Engineer: The target is a sigma factor-like helix-turn-helix DNA-binding protein from Mycolicibacter: MTTDDQARLRFDSASSALHRDLTPNRTTVAAALAQLSAEHRTLLHRAYYYGWSTEQIAVDLEIAEGSVKTQLHYALRTLQQTLRDMGPVP

The starting binder is a nanobody: QVQLVESGGGLVQPGGSLRLSCAASRSLDDVIDMGWYRQAPGKERESVASHRLLGPTEYADSVKGRFTISRDNAKNTVYLQMNSLKPEDTAVYYCTTRYLGVGEYSWGQGTQVTVSS

Numbering runs sequentially along each chain, without an antibody scheme. What is the site like?

Analyst: It is a largely hydrophobic, helical surface with adjoining loops. The binder's Ile32 in CDR1 rests against target Tyr48. In CDR2, Leu54 contacts target Val29, Tyr48 and Leu79 and makes a backbone hydrogen bond to Tyr48, while Pro56 meets target Thr23. In CDR3, Leu100 sits among target Leu44, Ala47, Tyr48, Leu72 and Leu76, and Gly101 hydrogen-bonds to target Thr54, backbone to backbone.

All structures and outcomes here are computed, not measured. Each variant is compared with its parent, the best design up to that point.

Engineer: What does G55E do in CDR2?

Analyst: It is predicted to be neutral, so the parent stays. The binder shifts, but glutamate only grazes target Tyr48, as glycine does, and its charge finds no evident partner.

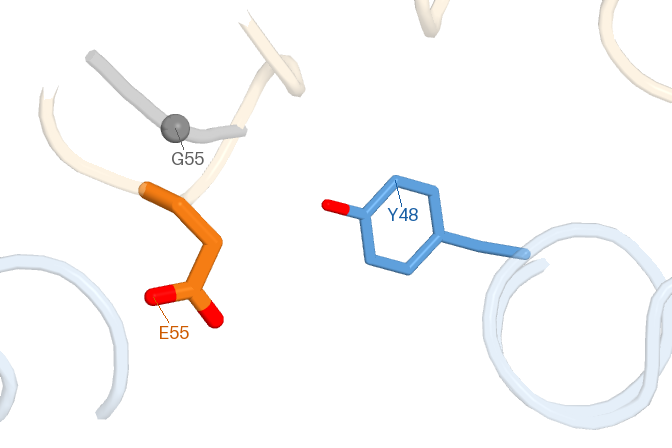
G55E beside target Tyr48, with the old side chain gray, the new one orange and target residues blue. The close-ups each come from a single predicted structure, whose polar contacts are dashed; the text goes by what most predictions agree on, which may be fewer bonds.

Engineer: And R98I, in CDR3?

Analyst: Predicted affinity falls. Arginine brushes target Ala47, Tyr48 and Gly51, whereas isoleucine keeps no consistent contact. The binder moves, and its Leu54 loses both the hydrogen bond to target Tyr48 and contact with Leu79. Arginine's reach may help seat the neighbouring loop.

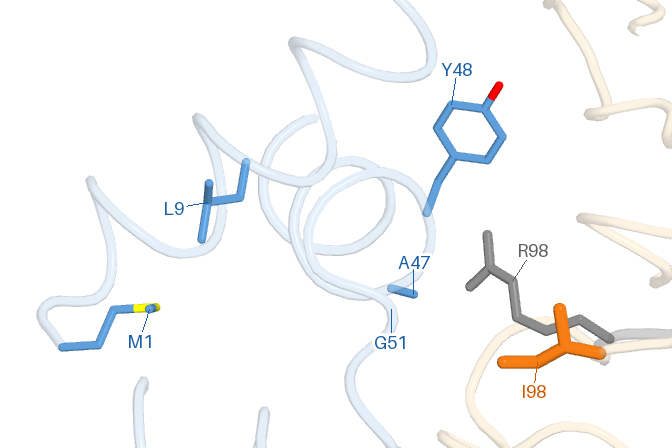
R98I with target Ala47, Tyr48 and Gly51.

Engineer: What about G101D?

Analyst: Predicted affinity is much lower, and the variant cannot be placed reliably on the target. Glycine lets the binder's backbone approach target Thr54 for a hydrogen bond, and there may be no room for a side chain.

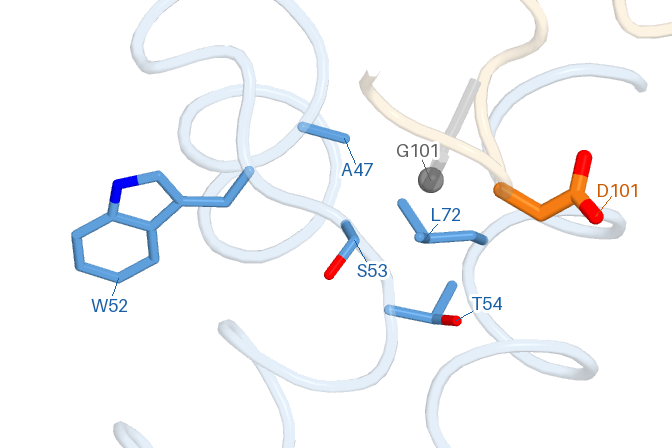
G101D near target Trp52, Ser53, Thr54 and Leu72.

Engineer: How does L100I fare?

Analyst: Predicted affinity rises, and this variant becomes the parent. In an adjusted orientation, isoleucine keeps target Ala47, Leu72 and Leu76 but gives up Leu44 and Tyr48. That contact pattern doesn't explain the gain. Branching nearer the backbone may suit the hydrophobic surface or steady the loop.

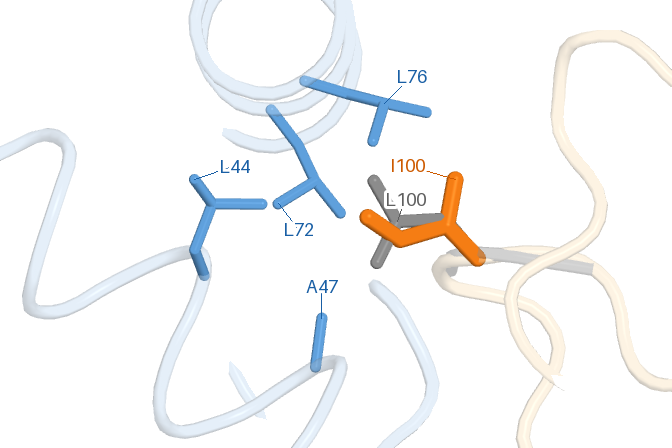
L100I among target Leu44, Ala47, Leu72 and Leu76, with the old binder overlaid on the new pose.

Engineer: What happens with G55I+R98V?

Analyst: The modelled interaction gets much weaker. Ile55 skims target Asp21, Thr23 and Tyr48, while Val98 loses arginine's light contacts. As the binder moves, its Glu58 nears the like-charged target Asp21. It also loses the Asp29 backbone hydrogen bond to target Gln80, the Asp30 salt bridge to target Arg77, and Leu54's contact with target Leu79. This echoes R98I, though either mutation could contribute.

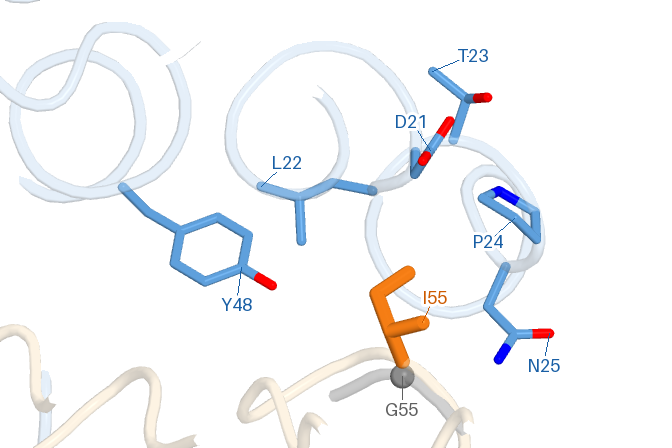
G55I near target Asp21, Thr23 and Tyr48, with the old binder overlaid on the new pose.

Engineer: And L53W+G103D, spanning CDR2 and CDR3?

Analyst: The pair is predicted to be strongly deleterious, with no dependable binding geometry. In the parent, Leu53 lightly touches target Pro24, Tyr48, Leu76 and Leu79, and Gly103 lies by the target's Gly51–Ser53 loop. Tryptophan could crowd the first spot and aspartate disturb the second, but their effects can't be separated here.

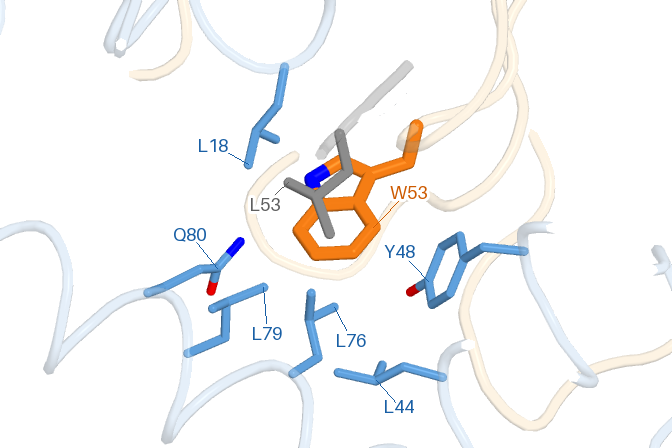
L53W with target Leu44, Tyr48, Leu76 and Leu79.

Engineer: What does I100Y+G103N give?

Analyst: It is expected to be a far weaker binder, and its placement is uncertain. Tyrosine may be too large for isoleucine's space between target Ala47, Leu72 and Leu76, while asparagine removes glycine's flexibility beside the target loop.

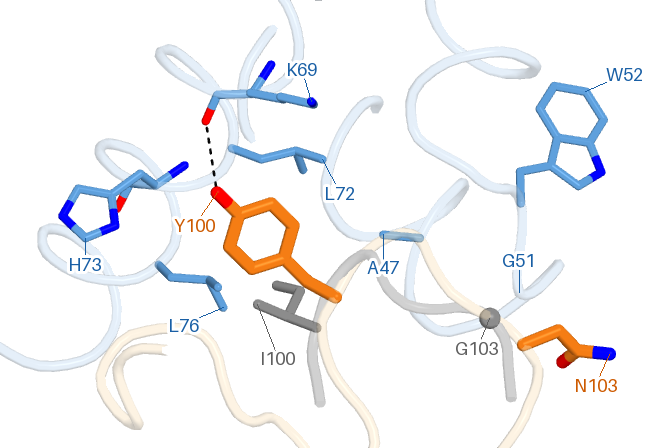
I100Y+G103N near target Ala47, Gly51, Trp52, Leu72 and Leu76.

Engineer: What about D29L+I100Y?

Analyst: Predicted affinity falls sharply, again without a trustworthy model of the complex. The parent's Asp29 bonds to target Gln80 through its backbone, which leucine could in principle also do. Tyr100 is the shared suspect in these two variants, though neither isolates it.

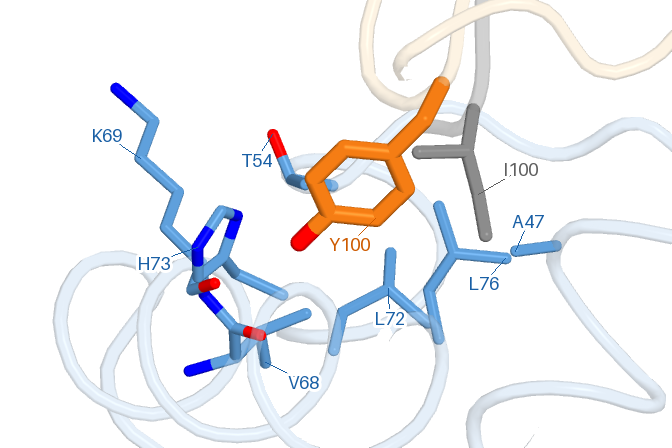
I100Y near target Ala47, Leu72 and Leu76, with the variant overlaid on the earlier design's pose.

Engineer: And G103D alone?

Analyst: The modelled interaction gets weaker. Aspartate presses against target Ser53, where glycine only skirts the loop, and the repositioned binder brings its Asp30 against target Leu76. The added contact may come at the cost of loop flexibility, or of putting a charge beside a greasy residue.

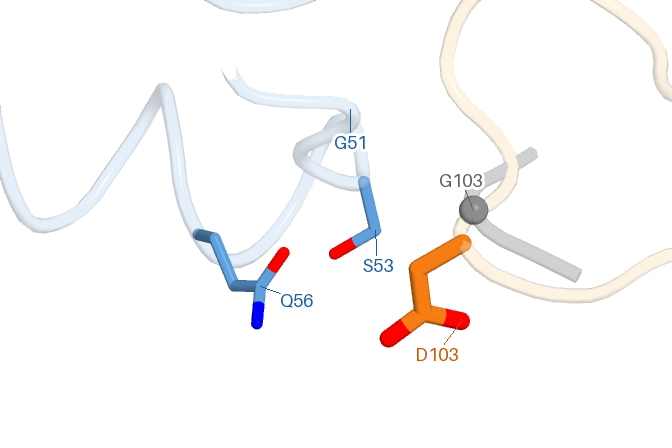
G103D with target Gly51, Ser53 and Gln56, with the old binder overlaid on the new pose.

Engineer: How does L53P+G55T come out?

Analyst: Predicted affinity is far lower, and no reliable arrangement emerges. Both original residues touch the target only lightly, but they flank the binder's Leu54. Proline and threonine restrict the backbone and could pull it away from target Tyr48.

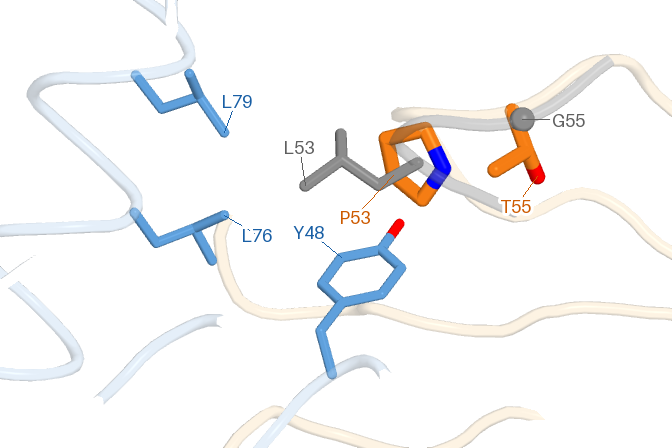
L53P+G55T near target Tyr48, Leu76 and Leu79.

Engineer: What about L54M+T57H, also in CDR2?

Analyst: This variant is expected to be a weaker binder. Methionine keeps leucine's contacts with target Val29, Tyr48 and Leu79, but the binder shifts and the backbone hydrogen bond to Tyr48 disappears. Position 57 trades a faint contact with target Thr23 for one with His19. The missing bond is a plausible cause, though either mutation could be behind it.

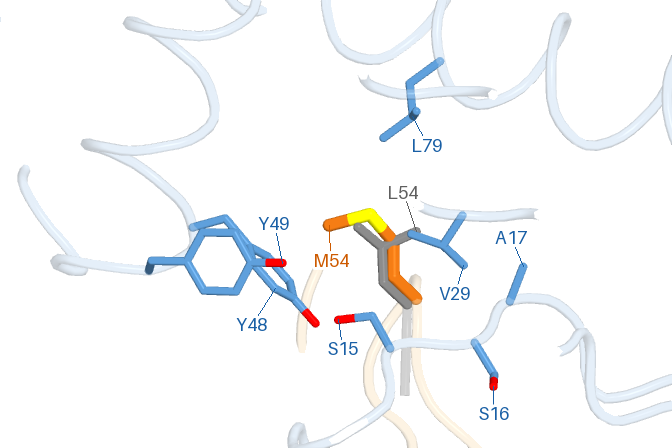
L54M with target Val29, Tyr48 and Leu79, with the old binder overlaid on the new pose.

Engineer: And L53V+I100V?

Analyst: Together they are predicted to be highly deleterious, leaving the docking uncertain. Each removes a carbon from a side chain near target Leu76, so the hydrophobic surface may be underfilled. The variant doesn't show which loss matters more.

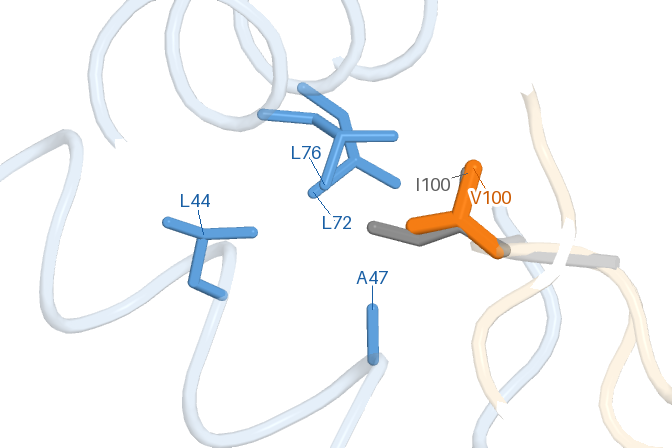
I100V among target Leu44, Ala47, Leu72 and Leu76, with the variant overlaid on the earlier design's pose.

Engineer: What does R52P+G55E do to CDR2?

Analyst: Predicted affinity is higher, and both mutations join L100I in the new parent. Pro52 grazes target Tyr48, as arginine does. Glu55 adds a light touch on target Tyr49 to those on Thr23 and Tyr48, and the binder settles with its Pro56 against target Thr23. Proline may hold the loop in a useful shape. G55E alone is predicted to be neutral, but on a different parent, so the credit stays with the pair.

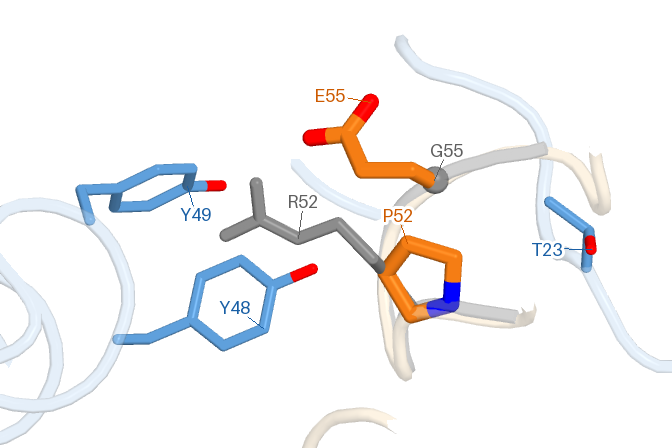
R52P+G55E with target Thr23, Tyr48 and Tyr49, with the old binder overlaid on the new pose.

Engineer: What about G101A?

Analyst: Predicted affinity drops steeply. The backbone hydrogen bond to target Thr54 is gone, and alanine merely brushes Thr54 and Leu72. The displaced binder gains a contact between its Trp107 and target Thr3, which doesn't compensate. Taken with G101D, this suggests that even a methyl group obstructs the approach or distorts the loop.

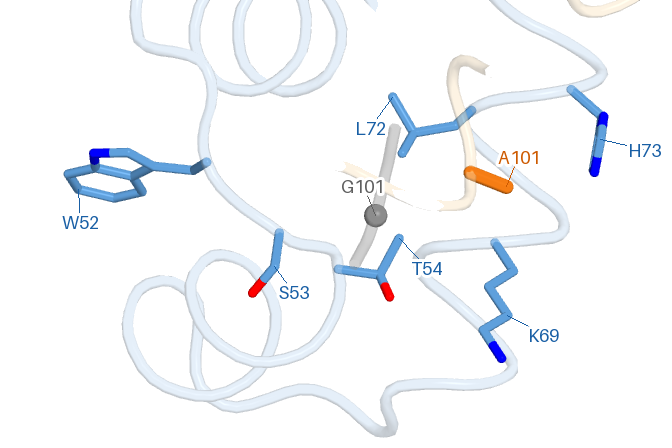
G101A near target Ser53, Thr54 and Leu72.

Engineer: And P52I?

Analyst: The modelled interaction becomes much weaker. Isoleucine makes fuller contact with target Tyr48, yet the binder moves and its Pro56 leaves target Thr23. This supports the idea that position 52 matters more for loop shape than for direct contact.

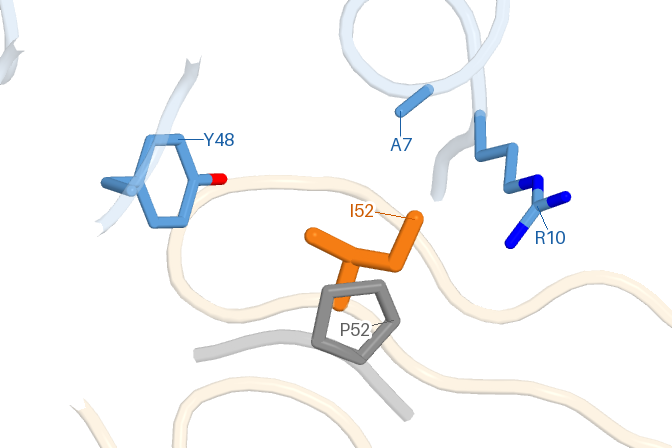
P52I with target Ala7, Arg10 and Tyr48.

Engineer: How does I32D+G103D fare?

Analyst: It is expected to be a much weaker binder, with no credible placement. Asp32 puts a charge where isoleucine covers the ring of target Tyr48, probably a poor exchange. G103D already lowers predicted affinity on an earlier parent, so both may contribute.

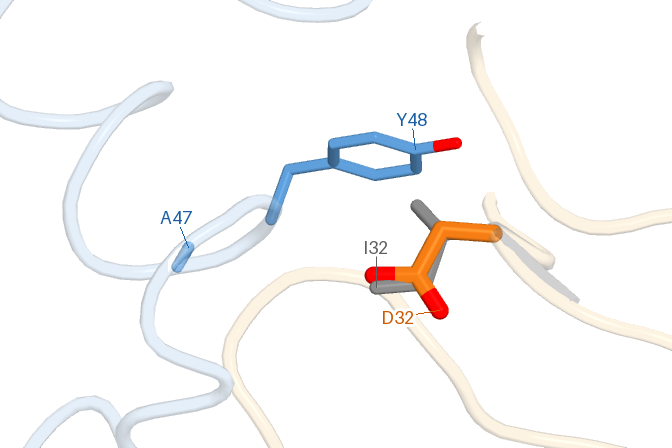
I32D near target Ala47 and Tyr48, with the variant overlaid on the earlier design's pose.

Engineer: What about I32V+V102H?

Analyst: The pair is predicted to be beneficial and is carried into the new parent. Val32 keeps target Tyr48 and adds Leu76, while His102, like the valine it replaces, only skims target Ser53. The binder reseats, with its Arg98 hydrogen-bonding to the backbone of target Ala47 and Tyr48 and its Ile100 reaching Tyr48, although Pro56 leaves target Thr23. The smaller side chain at 32 may allow a closer fit, but neither mutation is tested alone.

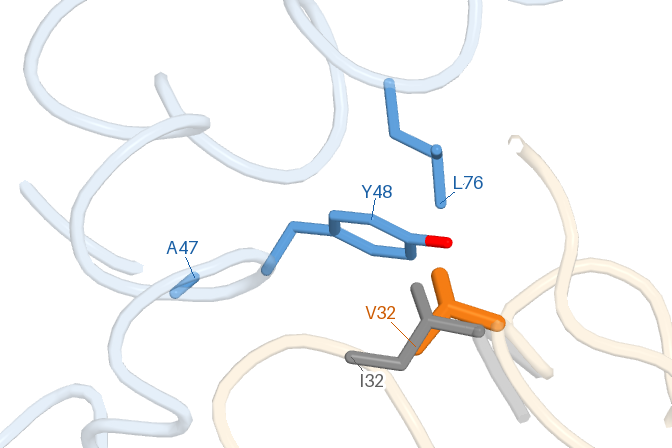
I32V with target Ala47, Tyr48 and Leu76.

Engineer: And L54F+G103K?

Analyst: Predicted affinity is much lower. Phenylalanine retains leucine's contacts and backbone hydrogen bond and adds target Leu76 and Leu83. Lys103 brushes target Ser53 and Gln56, leaving glycine's neighbours Gly51 and Trp52. The binder shifts, however, and its Arg98 loses the hydrogen bonds to target Ala47 and Tyr48. Either larger side chain could be prying CDR3 out of position.

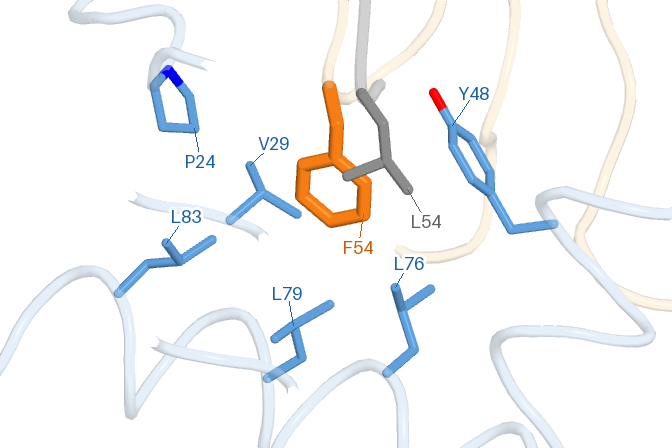
L54F among target Val29, Tyr48, Leu76, Leu79 and Leu83, with the old binder overlaid on the new pose.

Engineer: Which design is best overall?

Analyst: The one carrying I32V+R52P+G55E+L100I+V102H. Its predicted affinity is far higher than the starting design's, and its interface is modelled with confidence.

Its sequence is: QVQLVESGGGLVQPGGSLRLSCAASRSLDDVVDMGWYRQAPGKERESVASHPLLEPTEYADSVKGRFTISRDNAKNTVYLQMNSLKPEDTAVYYCTTRYIGHGEYSWGQGTQVTVSS

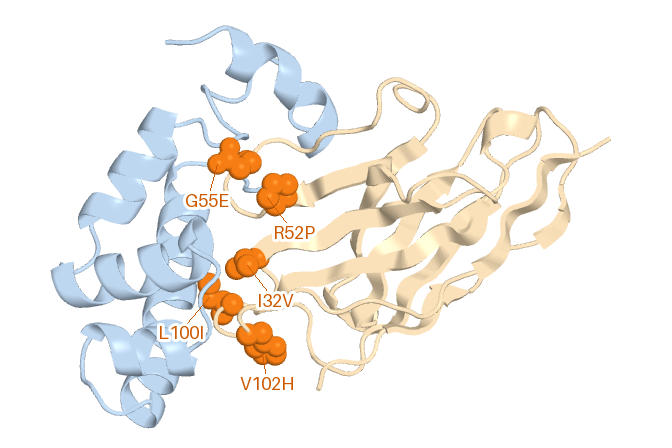
The final complex, with the target pale blue, the binder pale orange and side chains that differ from the start as orange spheres.

Engineer: What does this target want from a binder?

Analyst: The predictions favor medium-sized aliphatic side chains around target Tyr48 and the nearby leucines. On the binder, that means Val32 against target Tyr48 and Leu76, Leu54 against target Val29, Tyr48 and Leu79, and Ile100 against target Ala47, Tyr48, Leu72 and Leu76.

Polar contacts appear to set the alignment. The binder's Arg98 reaches the backbone of target Ala47 and Tyr48, its Leu54 backbone bonds to Tyr48, and its Gly101 pairs with the backbone of target Thr54. At the edges, binder Asp30 forms a salt bridge with target Arg77, the Asp29 backbone bonds to target Arg77 and Gln80, and binder His51 rests against target Pro90. Proline at binder position 52 and glycine at 103 are favored, probably for loop shape.

The clearest things to avoid in the binder are a side chain at 101, a short hydrophobic residue at 98, isoleucine at 52 and aspartate at 103. Aromatics at 53, 54 or 100, shrinking 53 and 100, and a charge at 32 are also disfavored, though only in paired mutations. Extra contact is a poor guide here, since several variants gain it while their predicted affinity falls.